Side-Chain Replacements in a Nanobody Against a Clytia hemisphaerica Protein

The starting design was a 121-residue nanobody (VHH) modelled against a cnidarian restricted protein from Clytia hemisphaerica. Structures and the effects of sequence changes were all inferred by computation, not measured.

Target sequence: KSVELMTNTGVKVMTTTMAQAKVCKSAGQAVTYLMKRMYTLQRLANSTLSETSELGYEQLPEDETLAIQGFAICTLRNADGNLLTNAYLNHLMHSVCGQARFYLLNNKKWKVKLEEGRMR

Starting nanobody sequence: EVQLVESGGGLVQAGGSLRLSCAASGRTSSILLVGWFRQAPGKERTFVARISWRDGTPYYADSVKGRFTISRDNAKNTVYLQMNSLKPEDTAIYYCAAAVYDEGGGETRYWGQGTQVTVSS

Predicted complex (target, then binder):
Amino acid sequence: KSVELMTNTGVKVMTTTMAQAKVCKSAGQAVTYLMKRMYTLQRLANSTLSETSELGYEQLPEDETLAIQGFAICTLRNADGNLLTNAYLNHLMHSVCGQARFYLLNNKKWKVKLEEGRMR
Amino acid sequence: EVQLVESGGGLVQAGGSLRLSCAASGRTSSILLVGWFRQAPGKERTFVARISWRDGTPYYADSVKGRFTISRDNAKNTVYLQMNSLKPEDTAIYYCAAAVYDEGGGETRYWGQGTQVTVSS
């Protein structure tokens, strides 16, 4: 079952994915989890958030990245309660793509399960 | 540190071929990707091709697919760009870049100083 991540965006995730993102302990953990569920390792490793090609990577769809950022701003908090900004979230998402590159290029398996504790 | 030295540029007639080399030295064991970029006069630097350091998987910009081939020689820590069917619009300074990624997603990128390729009609 799918729901919109942000209203009127057309960007959908499984309801279980959204629920797990809401109970993550930090914005970083939640955004990382969302991206791992929405994109494959290979897709993330060949992607960037930048408009310009950085070693030939393709920009993730802007509607999808903005939906993730909007969800985080409206729903999530930093661990210390500070406001989340699009710039900060863009940095977090960029780091996920870099992590994907580290894992793919080192021929390592990417764990999708952040969530050993998400079983209730 | 990683140091990159490009070579193999020159003047060639349209339809001709050149092979560029990018020799890496220093802490080369940490390199994960090597790529080629080019910068035409008055233009921004643009991506040409990249190769995965460990497994040799290549990727090409659309403008060079079928004409250029990127490869590597493990023993020499060198990446090659074989450029065939060259066109005047391929005229540029060609730069080699190496990328290192850490587990947290940080990237460090190293650049060579470039080699000139000029394609005459």
């Amino acid at each position: 079952k799918s729901v919109e991540l942000m209203t009127n965006t057309g960007v959908k995730v499984m309801t279980t994915t959204m629920a797990q993102a809401k109970v993550c302990k930090s914005a970083g953990q939640a955004v990382t989890y969302l991206m791992k569920r929405m994109y494959t390792l290979q897709r993330l490793a060949n992607s960037t958030l930048s408009e310009t090609s950085e070693l030939g990577y393709e920009q993730l769809p802007e509607d999808e990245t903005l939906a993730i950022q909007g969800f985080a701003i409206c729903t999530l908090r930093n661990a210390d309660g500070n406001l989340l900004t699009n710039a900060y979230l863009n940095h977090l998402m960029h780091s996920v793509c870099g992590q994907a590159r580290f894992y793919l290029l080192n021929n390592k398996k990417w764990k999708v399960k952040l969530e050993e504790g998400r079983m209730r | 540190e990683v140091q990159l030295v490009e070579s193999g540029g020159g003047l060639v007639q349209a339809g001709g071929s050149l092979r560029l080399s990018c020799a890496a030295s220093g802490r080369t064991s940490s390199i994960l990707l090597v790529g080629w970029f080019r910068q035409a006069p008055g233009k921004e630097r643009t991506f040409v091709a990249r190769i995965s350091w460990r497994d040799g998987t290549p990727y090409y910009a659309d403008s060079v697919k079928g004409r250029f081939t990127i490869s590597r020689d493990n023993a020499k820590n060198t990446v090659y760009l074989q450029m065939n069917s060259l066109k005047p619009e391929d005229t540029a300074i060609y730069y080699c870049a190496a990328a290192v990624y850490d587990e947290g997603g940080g990237e460090t990128r190293y650049w060579g100083q470039g080699t000139q390729v000029t394609v005459s009609s």

Residues are numbered sequentially along each chain, not by an antibody scheme. The nanobody sat across a target loop, Glu54 to Tyr57, and a helical face running from Ser95 to Asn106. Framework residues Phe37 and Phe47, Arg50 and Tyr59 of CDR2, and Arg109 of CDR3 met the loop. Leu32 and Leu33 of CDR1, Arg54 of CDR2, and Tyr101, Glu103 and Gly104 of CDR3 met the helix. This design was the first running best.

Round 1. Proline was put in place of Glu103 in CDR3, which had packed against the target's Phe102 and Tyr103 and hydrogen bonded to the latter. According to the structural model, the replacement greatly decreased binding. No reliable pose emerged, so there were no new contacts to examine. Proline removes a hydrogen-bonding side chain and restricts the backbone, and this version of the interface may have been unable to absorb the change.

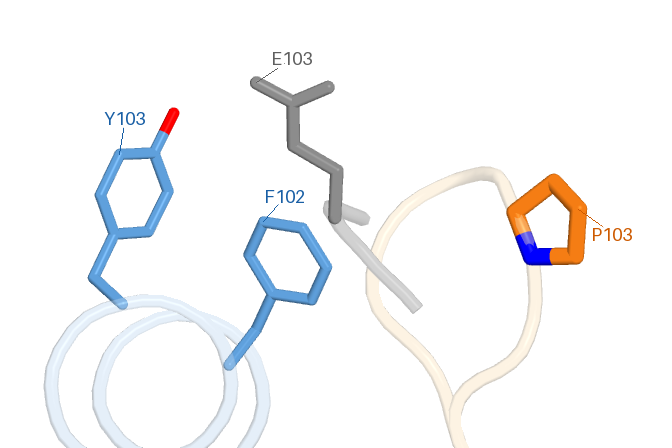
Proline in place of Glu103, overlaid on the earlier pose near target Phe102 and Tyr103, with the old side chain gray, the new one orange and target residues blue. In every panel, a dashed line is a polar contact in that particular model; only those that persist from model to model count as bonds in the text.

Round 2. The binder received phenylalanine in place of Ser29, alanine in place of Leu33 and arginine in place of Glu103. Ser29 had made no consistent contact, Leu33 had rested on the target's Leu105, and Glu103 had met its Phe102 and Tyr103. The variant was predicted to be a far worse binder than the running best. The model could not place it with confidence, and the effects of added bulk, a shortened hydrophobic side chain and a reversed charge could not be separated.

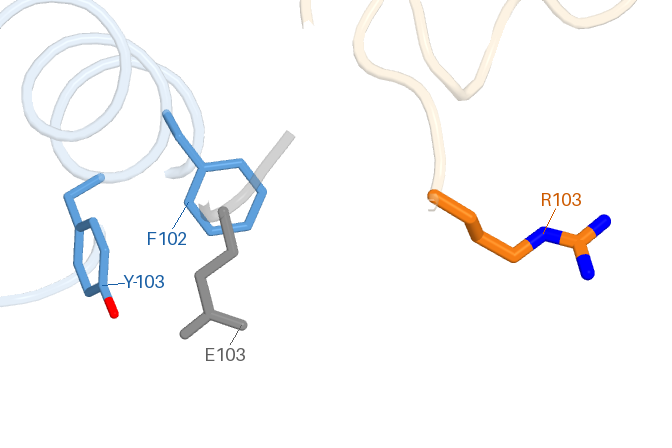
Arginine in place of Glu103, overlaid on the earlier pose beside target Phe102 and Tyr103.

Round 3. Histidine was put in place of Gly105 in CDR3, which had only grazed the target's Ser95, Gly98 and Gln99. In the model, this appeared to impair binding severely. Again no dependable pose was found. A ring may not have fitted so near the helix, or the loop may have needed a backbone shape that glycine adopts most easily.

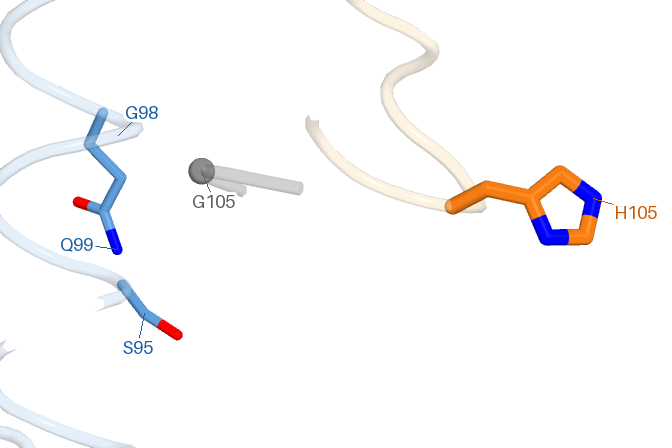
Histidine in place of Gly105, overlaid on the earlier pose near target Ser95, Gly98 and Gln99.

Round 4. Asparagine was put in place of Leu32 in CDR1, which had packed against the target's Leu105. The result was likely a better binder, by prediction, and became the running best. Asn32 kept that packing and added a hydrogen bond to the target's Asn106, while two others disappeared, from binder Arg54 to Asn106 and from binder Tyr101 to target Tyr57. A side chain with a polar end may suit this border between a hydrophobic and a polar residue better than leucine does.

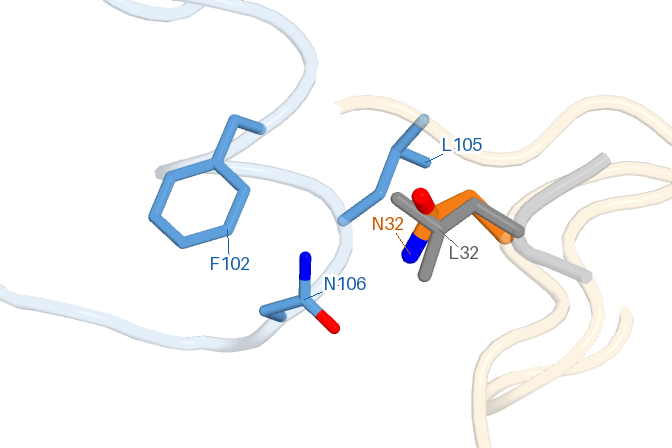
Asparagine in place of Leu32, with target Phe102, Leu105 and Asn106.

Round 5. Proline was tried in place of Glu103 again, now alongside Asn32. The glutamate had still been touching the target's Phe102 and hydrogen bonding to its Tyr103. Our calculations indicated that the replacement was roughly neutral toward complex formation, and it was not kept. Pro103 lay against Phe102 but gave up Tyr103. The contrast with round 1 suggested that Asn32 had made the pose more tolerant of change in CDR3.

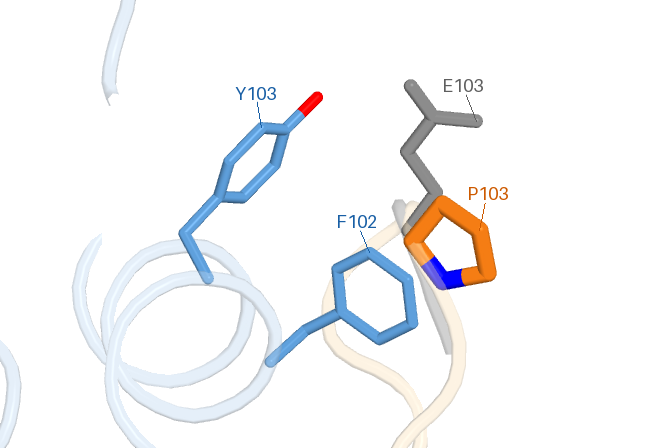
Proline in place of Glu103, with target Phe102 and Tyr103.

Round 6. Asparagine was put in place of Arg54 in CDR2, which had leaned on the target's Asn106. According to the structural model, binding was essentially unaffected, and the running best stood. Asn54 hydrogen bonded to the backbone of the target's Leu105, apparently an even trade that made the long, charged side chain dispensable.

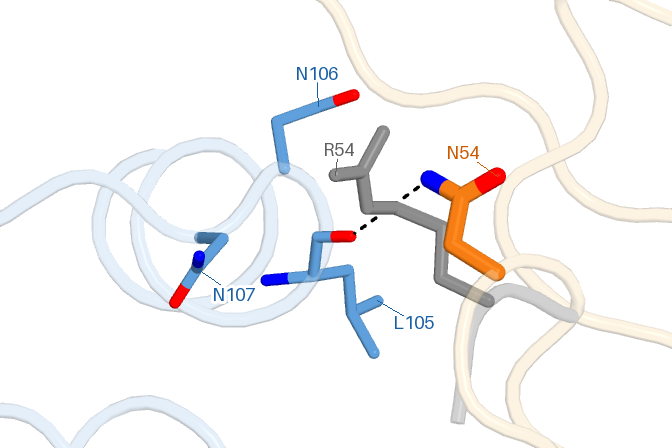
Asparagine in place of Arg54, with target Leu105, Asn106 and Asn107.

Round 7. Arginine alone was put in place of the binder's Glu103, the partner of target Phe102 and Tyr103. The variant was computed to be about as good a binder as the running best and was set aside. Arg103 packed against Phe102 and hydrogen bonded to Tyr103, and the backbone of binder Gly104 gained a hydrogen bond to target Ser95. Both aromatic target residues are uncharged, which may explain why either charge served.

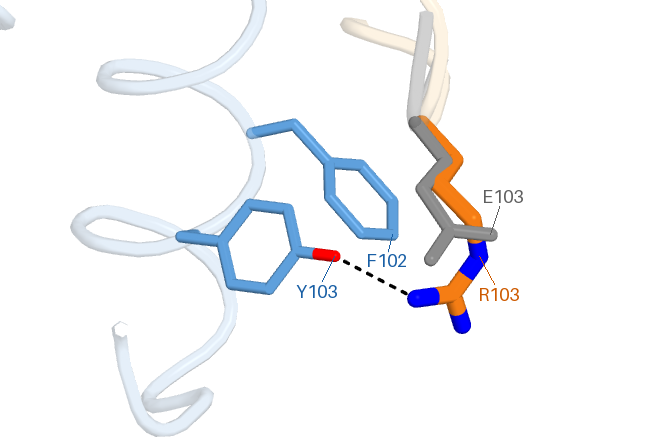
Arginine in place of Glu103, with target Phe102 and Tyr103.

Round 8. The binder received alanine in place of Leu33, isoleucine in place of Arg50 and histidine in place of Tyr59. Leu33 had touched the target's Leu105 and Tyr59 its Gly56, while Arg50 had packed against its Leu55 and Tyr57 and hydrogen bonded to the Leu55 backbone. Together the replacements appeared to impair predicted binding greatly. Ala33 made no lasting contact, Ile50 kept only packing on Leu55, and His59 stayed on Gly56. Binder Asn32 also left Leu105 and Asn106 for Tyr57. The hold on both loop and helix seemed to have loosened, though no single replacement could be blamed.

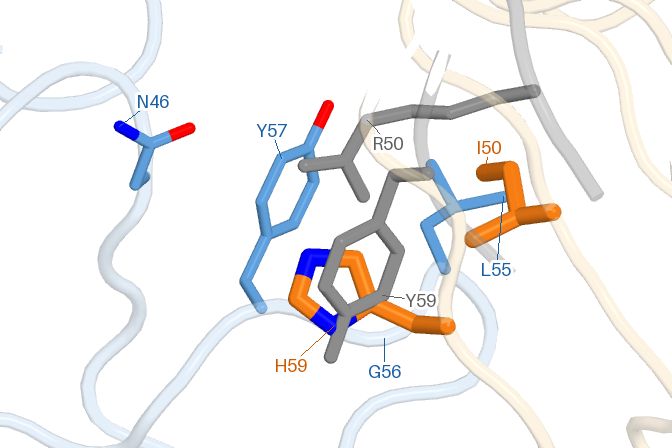
Isoleucine in place of Arg50 and histidine in place of Tyr59, with target Asn46, Leu55, Gly56 and Tyr57.

Round 9. Alanine was put in place of Ser52 in CDR2, which had only brushed the target's Leu105. The model judged the variant likely a better binder, and it became the running best, carrying Asn32 and Ala52. Alanine touched Leu105 just as lightly, so the contacts did not explain the gain. Removing a hydroxyl from beside a hydrophobic residue may have helped.

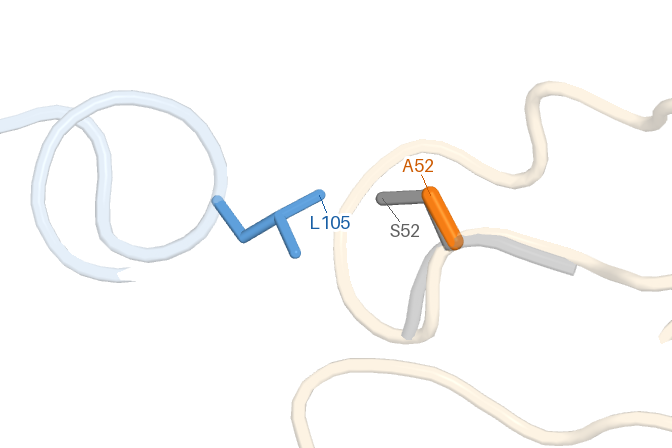
Alanine in place of Ser52, with target Leu105.

Round 10. CDR3 received isoleucine in place of Ala99, proline in place of Glu103 and phenylalanine in place of Gly104. Ala99 had scarcely reached the target's Leu55, Glu103 had met its Phe102 and Tyr103, and the Gly104 backbone had hydrogen bonded to its Gln99. Our calculations indicated that the combination favored complex formation, and all three entered the running best. Ile99 packed against Leu55, Pro103 rested on Phe102, and Phe104 merely skimmed Ser95 and Gln99. The hydrogen bonds from positions 103 and 104 were lost, as was one from binder Arg50 to target Asn46. Fuller burial of Leu55 was a plausible reason for the gain, but Ile99 was never tested alone.

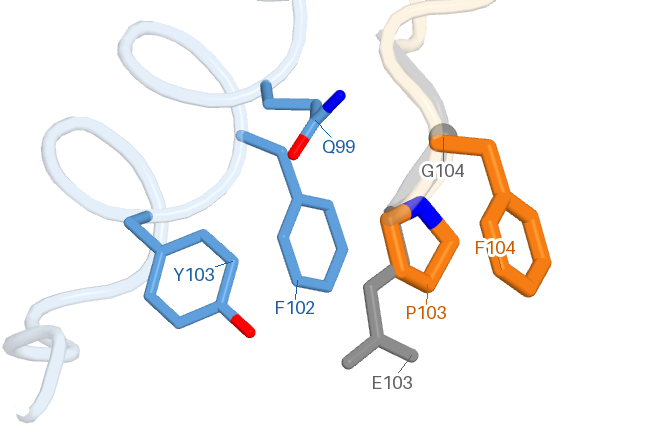
Proline in place of Glu103 and phenylalanine in place of Gly104, with target Gln99, Phe102 and Tyr103.

Round 11. The binder received tyrosine in place of Arg50, serine in place of Tyr59 and phenylalanine in place of Tyr101. Arg50 and Tyr59 had hydrogen bonded to the target backbone at Leu55 and Gly56, respectively, and Tyr101 had packed against the target's Arg101, Phe102 and Leu105. According to the structural model, binding decreased sharply. The nanobody took a different pose, with Tyr50 against target Leu83, Tyr88 and His91, Phe101 against Tyr88, His91, Leu92 and Ser95, and Ser59 without a steady partner. Losing both backbone hydrogen bonds may have released the original site, although the three effects were confounded.

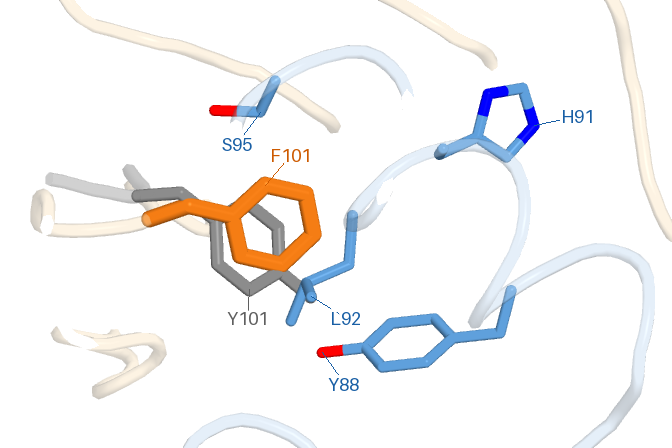
Phenylalanine in place of Tyr101, with the old binder overlaid on the new pose near target Tyr88, His91, Leu92 and Ser95.

Round 12. Glutamate was put in place of Arg109 in CDR3, which had packed against the target's Glu54 and Leu55 and formed a salt bridge with Glu54. The variant was predicted to be a worse binder than the running best and was dropped. Glu109 lay close to Glu54, so an attraction had probably become a repulsion. Unlike position 103, this position faced a charged partner.

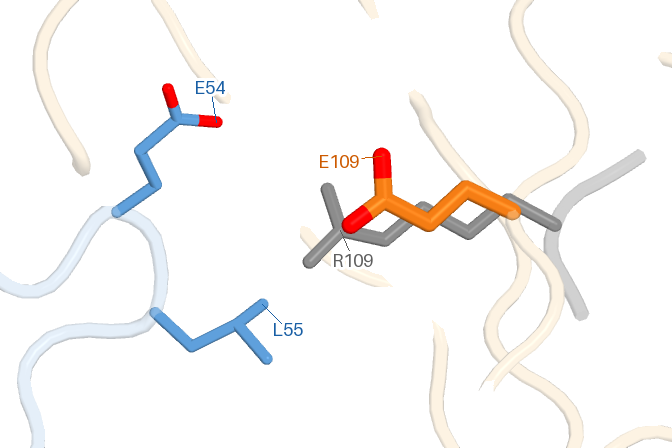
Glutamate in place of Arg109, with target Glu54 and Leu55.

Round 13. Tyrosine was put in place of the binder's Asn32, which had touched target Leu105 and hydrogen bonded to Asn106. This appeared to have little effect on computed binding, and Asn32 was retained. Tyr32 packed against the target's Arg101 and Leu105, while binder Leu33 shifted from Leu105 to Leu55 and binder Arg54 gained a hydrogen bond to the Leu105 backbone. These contacts may have offset the missing bond to Asn106, which was evidently not essential.

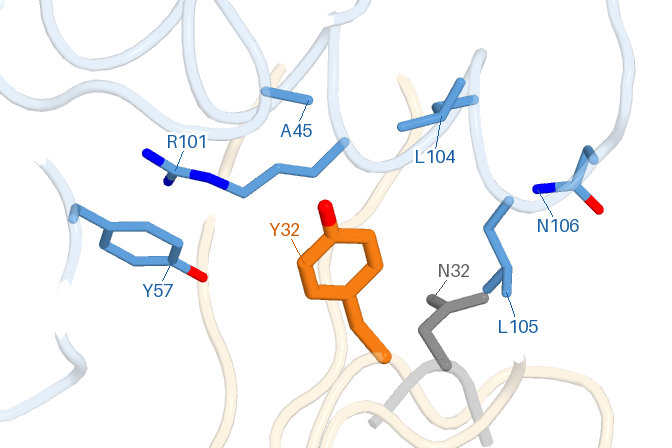
Tyrosine in place of Asn32, with target Ala45, Tyr57, Arg101, Leu104, Leu105 and Asn106.

Round 14. Glutamine was put in place of Arg50 in CDR2, which had hydrogen bonded to the backbone of target Leu55 and packed against Tyr57. The variant was, by prediction, likely a far poorer binder than the running best. Gln50 only packed against Leu55, and binder Tyr59 lost its hydrogen bond to the backbone of target Gly56. A few new contacts elsewhere did not compensate. Arginine's reach and hydrogen-bond donors seemed necessary for holding the loop, consistent with rounds 8 and 11.

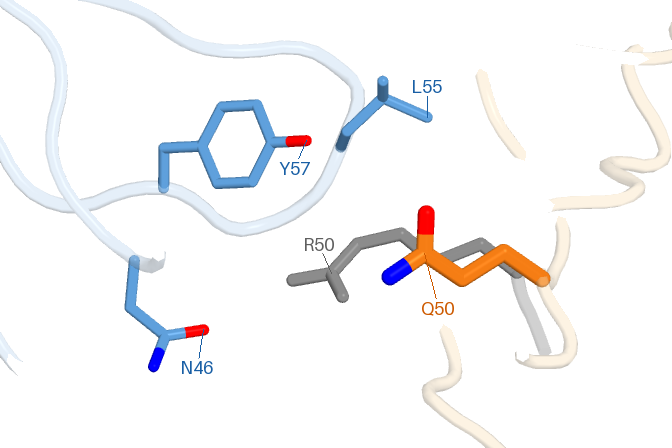
Glutamine in place of Arg50, with target Asn46, Leu55 and Tyr57.

Round 15. Phenylalanine was put in place of Pro103 in CDR3, which had rested on the target's Phe102. Our calculations indicated that this was about neutral toward complex formation, and proline stayed. Phe103 reached both Phe102 and Tyr103, yet the added aromatic contact brought no evident benefit. Contact with Phe102, common to all four residues tried here, seemed sufficient once Asn32 was present.

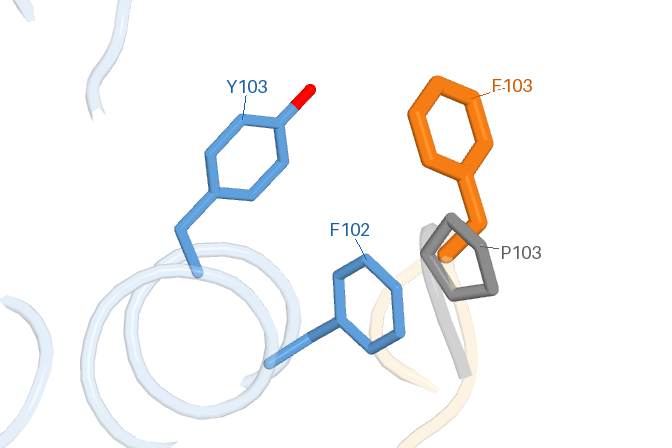
Phenylalanine in place of Pro103, with target Phe102 and Tyr103.

The best design overall came from round 10 and carried Asn32, Ala52, Ile99, Pro103 and Phe104. Its interface was modelled with confidence, and it was predicted to bind far better than the starting design.

Final nanobody sequence: EVQLVESGGGLVQAGGSLRLSCAASGRTSSINLVGWFRQAPGKERTFVARIAWRDGTPYYADSVKGRFTISRDNAKNTVYLQMNSLKPEDTAIYYCAAIVYDPFGGETRYWGQGTQVTVSS

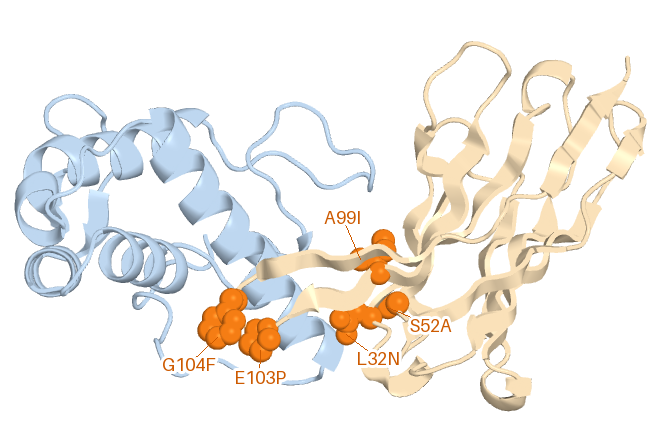
The final complex, with the target pale blue, the binder pale orange and side chains that differ from the start as orange spheres.

The predictions favored a binder that held both the loop and the helix of this target. At the loop, they favored hydrophobic side chains around Leu55 (binder Phe37, Phe47 and Ile99), hydrogen bonds to the backbone from binder Arg50 and Tyr59, and a positive charge at position 109 opposite the target's Glu54. At the helix, they favored binder Tyr101 lying across Arg101, Phe102 and Leu105, with binder Leu33 also on Leu105, alanine at position 52, and asparagine or tyrosine at position 32. With Asn32 present, binder position 54 accepted asparagine and position 103 accepted widely differing side chains. The changes to avoid were replacing Arg50, placing an acidic residue at position 109 and, at least in the starting design, putting histidine at position 105 or proline at position 103. Shortening Leu33 was also suspect, though it was tried only in combination.